Researcher: The site's only tryptophan lies on a helix of the target, an NAD(P)-dependent short-chain dehydrogenase from Alphaproteobacteria. The binder is a 79-residue minibinder.

Target: MKTFEGRVAVVTGGSSGIGRATAIGLARQGAKVLITGRRRQTLDEAMREHANVDALIADVADPVDASRTIGEALGRWGRLDILVNNAGAGALLPLNAVSPEAMASILAVNVVGPSLLAREALPHLATTRGTIVNVSSTFGHKAGAGLSHYAASKAALEHLTRCWALELAP

Starting binder: MSQAEVLIAFLARLLRASSEEKRAIRLEVERHPYEELDRLERAYLAALAGRRSGRASDAEVERARRPYEGGQIPLVAPL

Computed backbone of the complex, before any changes:
Amino acid sequence: MKTFEGRVAVVTGGSSGIGRATAIGLARQGAKVLITGRRRQTLDEAMREHANVDALIADVADPVDASRTIGEALGRWGRLDILVNNAGAGALLPLNAVSPEAMASILAVNVVGPSLLAREALPHLATTRGTIVNVSSTFGHKAGAGLSHYAASKAALEHLTRCWALELAP
Amino acid sequence: MSQAEVLIAFLARLLRASSEEKRAIRLEVERHPYEELDRLERAYLAALAGRRSGRASDAEVERARRPYEGGQIPLVAPL
């Protein structure tokens, strides 16, 4: 049975981790899935798992790429039902090594990128009464030495998800 | 079930959910996923400590690691 037949998903960071597994699983259940990532090789590997998986090289921290990603899904399939914000920046940044640039980079990928993609996706998800998924971490709930800005970014993403759930409710 | 399988099953439920059901879901982040992942993390860290002391095998560490899956937690905002 094809549970997601006729549905369209975008999955950022979809060449690895839970994003890759989610993209392939949705595709096997009939969805058309656009995955994004930074490296062609890993995207191609994920695409070979199912014909319904297509790929786009994109940087979630780049506003132009956020617009291009949503536009590509719409151009290919004419709708968007599911946005999965799975791309994430790596975590280790001890306090004695922080810099404005390193801190900003973590927030750009983990907070700003999901927000820009959600904004771009919003009118289309509203039409389909779709869903935004934000992939957080146990460190959004708990602390870890050397992880302060990563953990803070995941806590922020978690809280944004709660705010959006209230704001976007039908 | 893997985290991805849990997420996909949840998304399938949302396809059939009424506006009222979606509203109820949106107002609550399930404490169970955090508590379960905290438990799984503790089990994984205990297995790692056991391996360092010679009390746990590589197989036991992998058995503890697999359900934890790095502590990723998908959260949803249905429209």
């Amino acid at each position: 049975m094809k549970t997601f037949e006729g549905r369209v998903a975008v999955v950022t960071g979809g060449s690895s981790g839970i994003g890759r597994a989610t993209a392939i699983g949705l595709a096997r259940q009939g969805a058309k899935v656009l995955i994004t990532g930074r490296r062609r090789q890993t995207l191609d590997e994920a695409m070979r798992e199912h014909a319904n998986v297509d790929a786009l090289i994109a940087d979630v921290a780049d506003p132009v790429d956020a617009s291009r990603t949503i536009g590509e899904a719409l151009g290919r399939w004419g709708r968007l039902d599911i946005l999965v914000n799975n791309a994430g920046a790596g975590a280790l940044l001890p306090l004695n090594a922080v810099s404005p640039e390193a801190m900003a980079s973590i927030l750009a990928v983990n907070v700003v990128g999901p927000s820009l993609l959600a904004r771009e996706a919003l009118p289309h998800l509203a039409t389909t009464r779709g869903t935004i998924v934000n992939v957080s971490s146990t460190f959004g709930h708990k602390a870890g030495a050397g992880l302060s800005h990563y953990a803070a970014s995941k806590a922020a993403l978690e809280h944004l998800t709660r705010c959006w759930a209230l704001e976007l409710a039908p | 079930m893997s985290q991805a399988e849990v997420l996909i099953a949840f998304l399938a439920r949302l396809l059939r959910a009424s506006s009222e059901e979606k509203r109820a879901i949106r107002l609550e982040v399930e404490r169970h996923p955090y508590e379960e992942l905290d438990r799984l993390e503790r089990a994984y860290l205990a297995a790692l400590a056991g391996r360092r002391s010679g009390r746990a095998s590589d197989a036991e560490v992998e058995r503890a690691r697999r359900p934890y899956e790095g502590g990723q937690i998908p959260l949803v905002a249905p429209l």

Modeller: Every structure and outcome here is computed, and none is measured. The binder's tail pairs with a target strand and reaches that tryptophan, Trp164, while its helices cover the surfaces alongside. Each candidate makes replacements in the best design so far and is compared with it.

Researcher: What affinity change is expected from Tyr34Ile, in the binder's second helix?

Modeller: None to speak of, so the starting design stays. Both side chains rest against target His141, suggesting that this contact needs no aromatic ring.

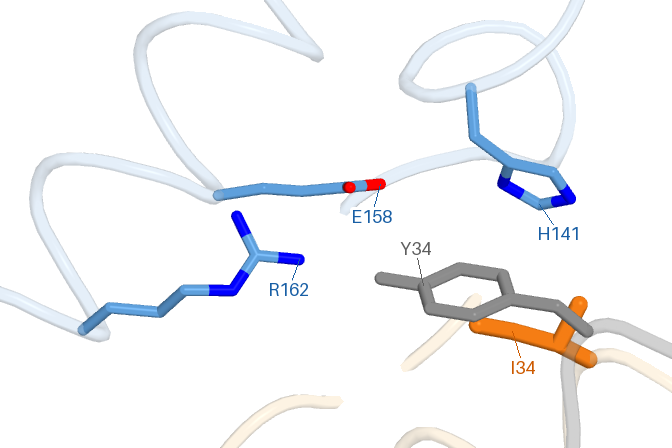
Tyr34Ile near target His141, Glu158 and Arg162, with the old side chain gray, the new one orange and target residues blue. Only one of the repeated predictions is pictured each time, with dashes for its possible hydrogen bonds; the discussion ignores those that don't recur across predictions.

Researcher: How would you classify Leu15Tyr, in the first helix?

Modeller: As affinity-reducing in the prediction, so it is dropped. Leucine touches target Thr3, Phe4 and Arg7. Tyrosine gives up Thr3, reaches Ile82 and hydrogen-bonds to Asp81's backbone, but binder Ser19 and Val76 lose contacts. The larger ring may unsettle the surrounding fit.

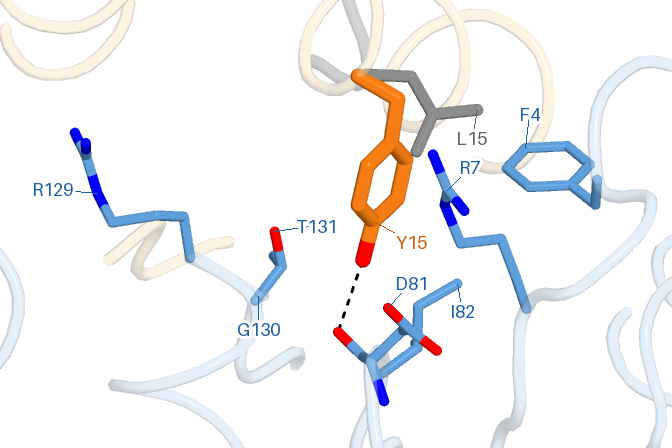
Leu15Tyr beside target Phe4, Arg7, Asp81 and Ile82.

Researcher: Does Tyr34Trp with Val76Pro, in the tail strand, loosen the hold?

Modeller: No, the predicted hold is similar, and neither is kept. Tryptophan leaves target His141, proline trades target Thr131 for Val133, and the binder shifts position. The individual effects cannot be separated.

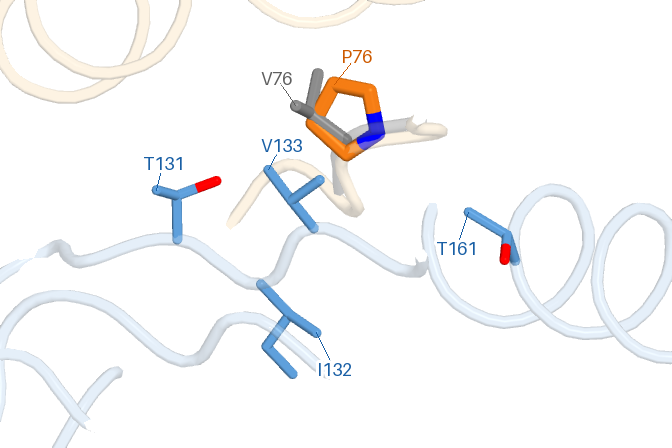
Val76Pro near target Thr131, Ile132 and Val133.

Researcher: What is expected of Tyr34Phe?

Modeller: Little change in predicted affinity, so tyrosine stays. The ring still meets target His141, and binder Glu41 picks up target Phe139. The hydroxyl seems dispensable here.

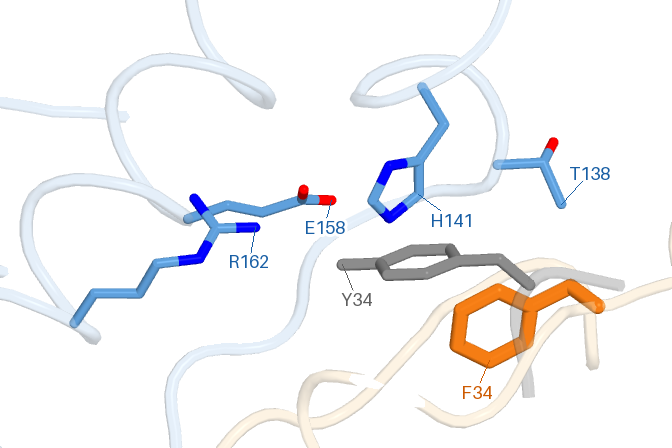
Tyr34Phe with target Thr138, His141, Glu158 and Arg162.

Researcher: Where does Ser18Asp fall, in the loop after the first helix?

Modeller: It is strongly affinity-enhancing in the prediction and becomes the best design so far. Neither residue keeps in touch with the target. Elsewhere, binder Glu30 gains a salt bridge to target Arg162, and binder Gln72 a hydrogen bond to target Asn86. Aspartate might steady the start of the second helix, but the contacts do not establish that.

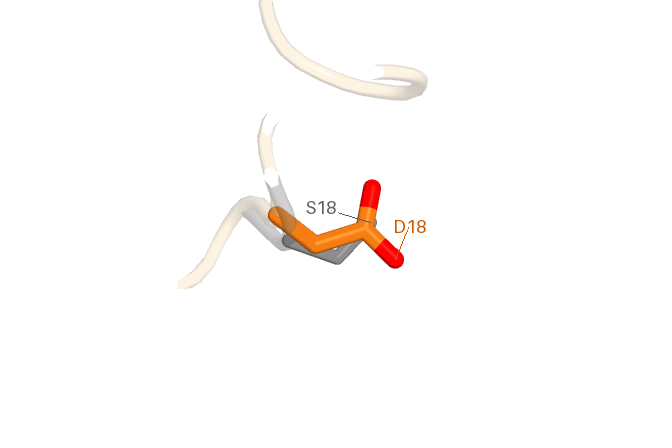
Ser18Asp, with no target residue close enough to draw.

Researcher: Does Tyr68Glu, in the third helix, weaken the grip?

Modeller: Yes, the predicted grip is far weaker, so tyrosine stays. It hydrogen-bonds to target Thr138 and lies against that residue and Phe139, whereas glutamate makes no lasting contact. A flexible, charged side chain probably cannot replace the ring's broad surface.

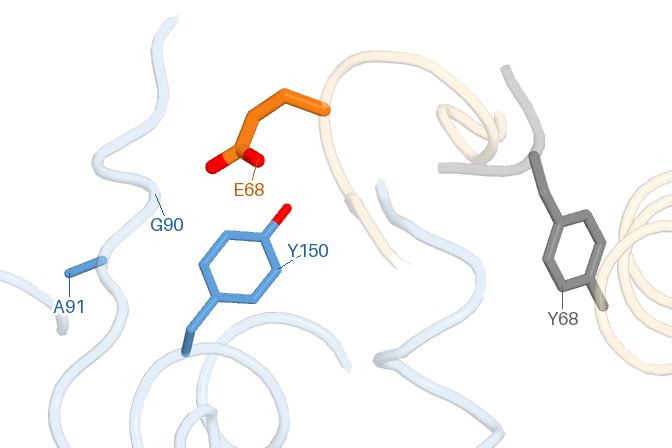
Tyr68Glu, with the old binder laid onto the new pose, near target Gly90, Ala91 and Tyr150.

Researcher: What happens to affinity with Leu11Phe, in the first helix, plus Gln72Glu, in the strand?

Modeller: A large decrease is predicted, and both are dropped. Leucine nestles among target Phe4, Ile82 and Thr131; glutamine touches target Ile18 and Val135 and hydrogen-bonds to Asn86 and Ile18's backbone. The candidate cannot be placed reliably, so its contacts are unknown. Crowding or losing the amide's hydrogen-bond donor could be responsible.

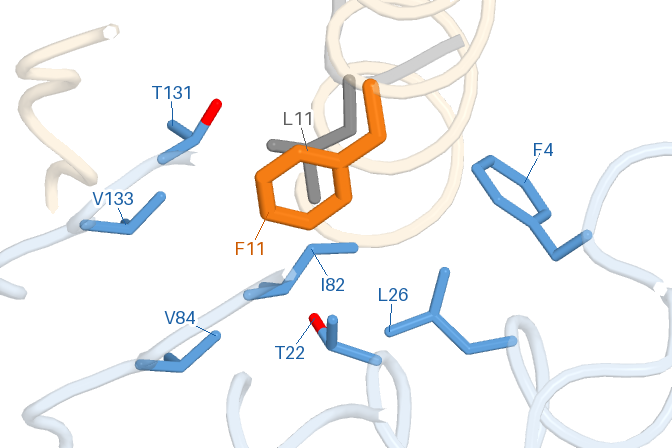
Leu11Phe among target Phe4, Leu26, Ile82 and Thr131.

Researcher: How do you classify Gln3Val, near the binder's beginning?

Modeller: As neutral for predicted affinity, and it is not kept. Both touch target Ile18, so a more hydrophobic partner apparently adds little.

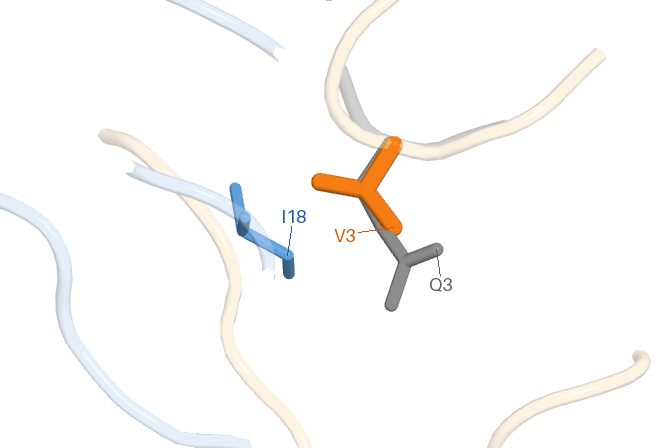
Gln3Val beside target Ile18.

Researcher: Does Leu15Tyr reduce the hold now that binder Asp18 is present?

Modeller: Yes, greatly, in the prediction, so leucine stays. Tyrosine touches and hydrogen-bonds to target Arg7 but abandons Thr3 and Phe4, and binder Glu30 loses its salt bridge. Both results suggest that a new hydrogen bond cannot repay leucine's fit.

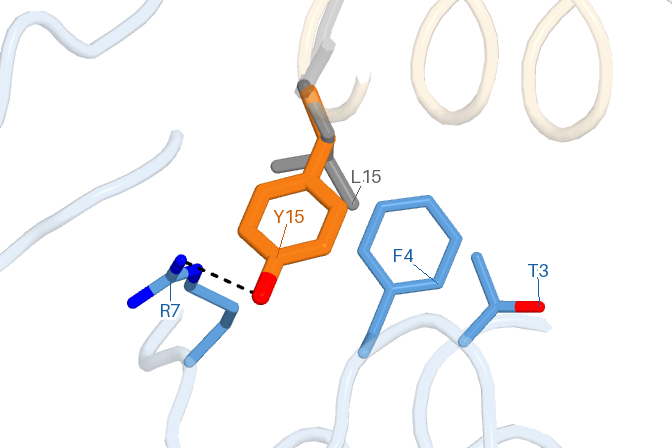
Leu15Tyr with target Thr3, Phe4 and Arg7.

Researcher: What affinity change is expected from Gly71Tyr, in the loop before the strand?

Modeller: An increase, making this the best design so far. The backbone hydrogen bond to target Thr138 persists, and the ring adds no contact itself. Binder Tyr34 now meets target His141 and hydrogen-bonds to Glu158, while binder Ser19, Tyr68 and Gln72 lose contacts. Replacing flexible glycine may steady the loop.

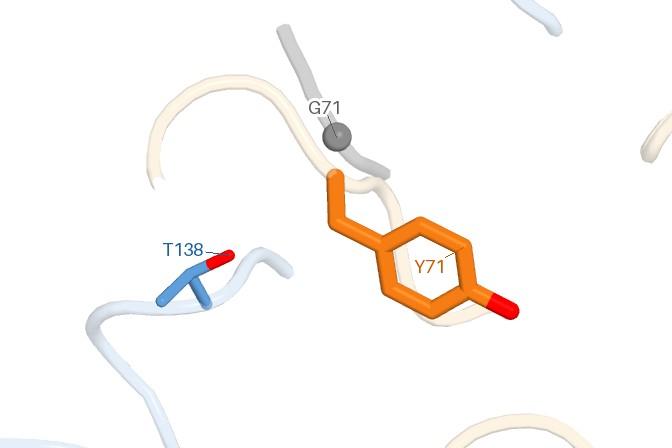
Gly71Tyr beside target Thr138.

Researcher: How would you class Pro33Asn with Leu37Val, both in the second helix?

Modeller: As affinity-enhancing in the prediction, and both carry forward. Position 33 stays clear of the target, while valine, like leucine, touches target Thr138, His141 and Lys142. These contacts do not explain the gain, and neither replacement can be credited alone.

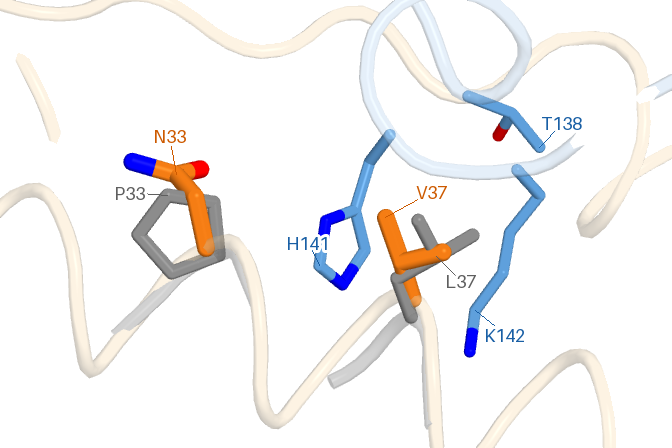
Leu37Val and Pro33Asn, with target Thr138, His141 and Lys142.

Researcher: Does Asp38Tyr, in the same helix, loosen the hold?

Modeller: No, the modelled hold is much the same, so aspartate stays. Its salt bridge with target Lys142 gives way to contact with Lys142 and His141, including a hydrogen bond to the histidine. Binder Val37 and Tyr68 lose contacts, so gains and losses may cancel.

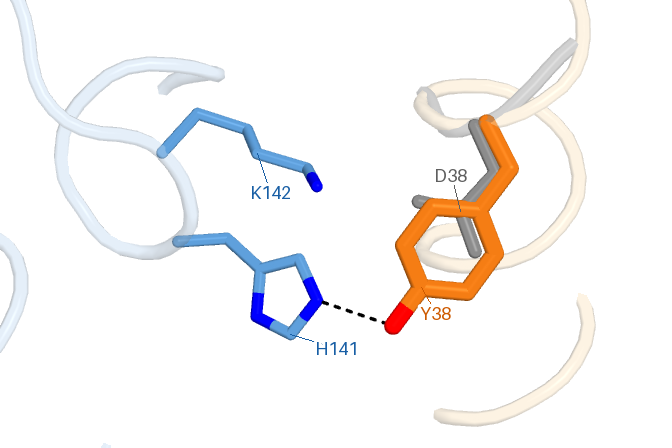
Asp38Tyr beside target His141 and Lys142.

Researcher: What should Ile73Val, in the strand, do to affinity?

Modeller: Next to nothing is predicted, and it is not kept. Both touch target Ser136 and Ser137 and pair with Ser136's backbone, so the extra carbon seems unnecessary.

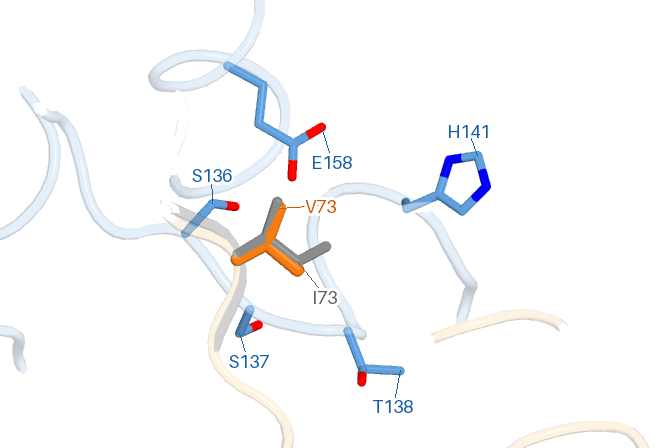
Ile73Val near target Ser136, Ser137 and Thr138.

Researcher: Which class fits Arg26Lys, in the second helix?

Modeller: Neutral, by prediction, so arginine stays. Either long, positive side chain leans on target Ala165, probably through its hydrocarbon stem.

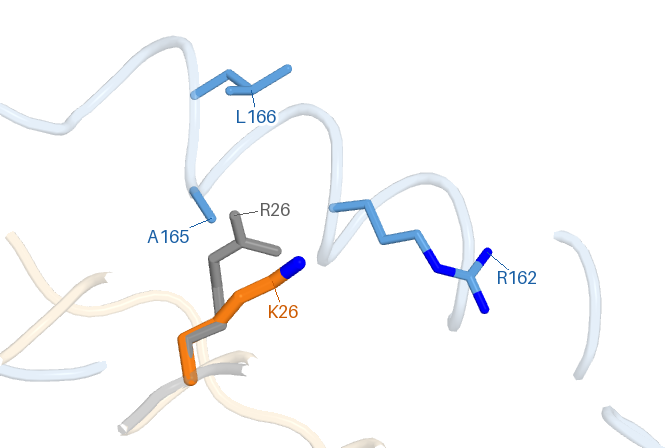
Arg26Lys near target Arg162, Ala165 and Leu166.

Researcher: Does Glu30Asp, a turn further along, weaken the hold?

Modeller: No, the predicted hold hardly changes, and glutamate stays. The shorter aspartate loses the salt bridge to target Arg162, and binder Val37 leaves target Thr138. That bridge is therefore unlikely to explain the Ser18Asp gain alone.

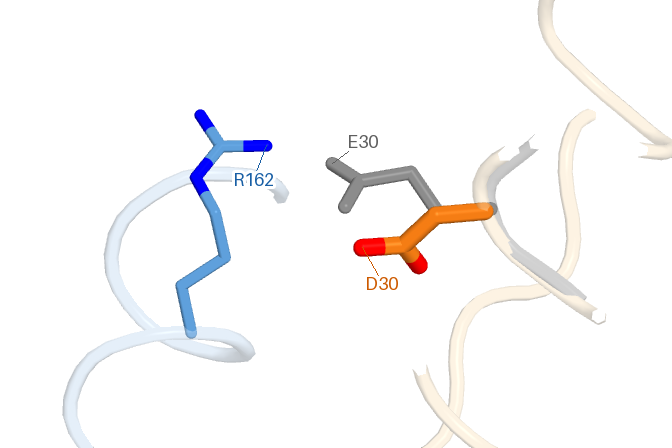
Glu30Asp beside target Arg162.

Researcher: What affinity change is expected from Ile73Ser?

Modeller: None of note, so isoleucine stays. Serine preserves the backbone pairing with target Ser136 and contact with Ser136 and Ser137, though binder Tyr34 loses target Glu158 and binder Tyr68 loses target Lys142. The backbone seems to matter more than the side chain here.

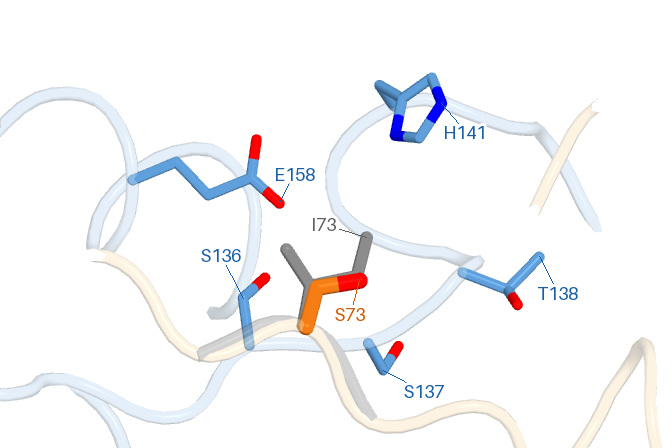
Ile73Ser near target Ser136, Ser137 and Glu158.

Researcher: Which design is best overall?

Modeller: The one carrying Ser18Asp, Pro33Asn, Leu37Val and Gly71Tyr. It is predicted to bind far better than the start, with a confidently modelled interface.

Final binder: MSQAEVLIAFLARLLRADSEEKRAIRLEVERHNYEEVDRLERAYLAALAGRRSGRASDAEVERARRPYEGYQIPLVAPL

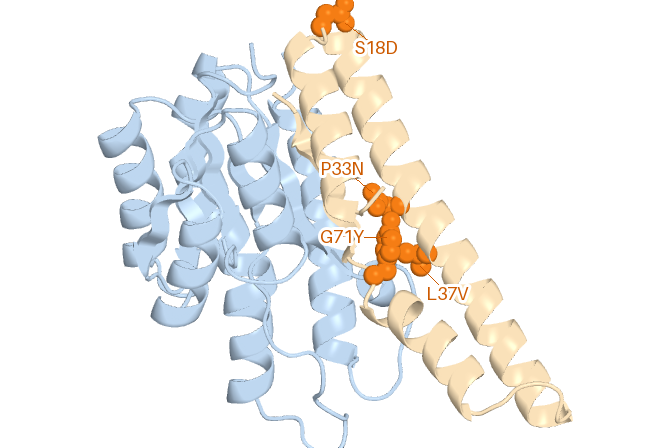
The final complex, with the target pale blue, the binder pale orange and side chains differing from the start as orange spheres.

Researcher: What does this target want from a binder?

Modeller: The predictions favor a tail whose backbone, at binder positions 71, 73, 75, 77 and 79, pairs with the target from Thr138 back to Gly130. Binder Leu75, Ala77 and Leu79 add nonpolar contact, with the alanine against target Trp164. In the first helix, aliphatic binder Ile8, Leu11 and Leu15 gather around target Phe4, while binder Tyr68 covers target Thr138.

Away from direct side-chain contact, they favor binder Asp18 and Tyr71, and they also prefer Asn33 and Val37 as a pair. Binder positions 3, 26, 30, 34, 38 and 73 tolerate the alternatives tried, even where a salt bridge is lost. The predictions argue against tyrosine at 15, glutamate at 68, and phenylalanine at 11 combined with glutamate at 72.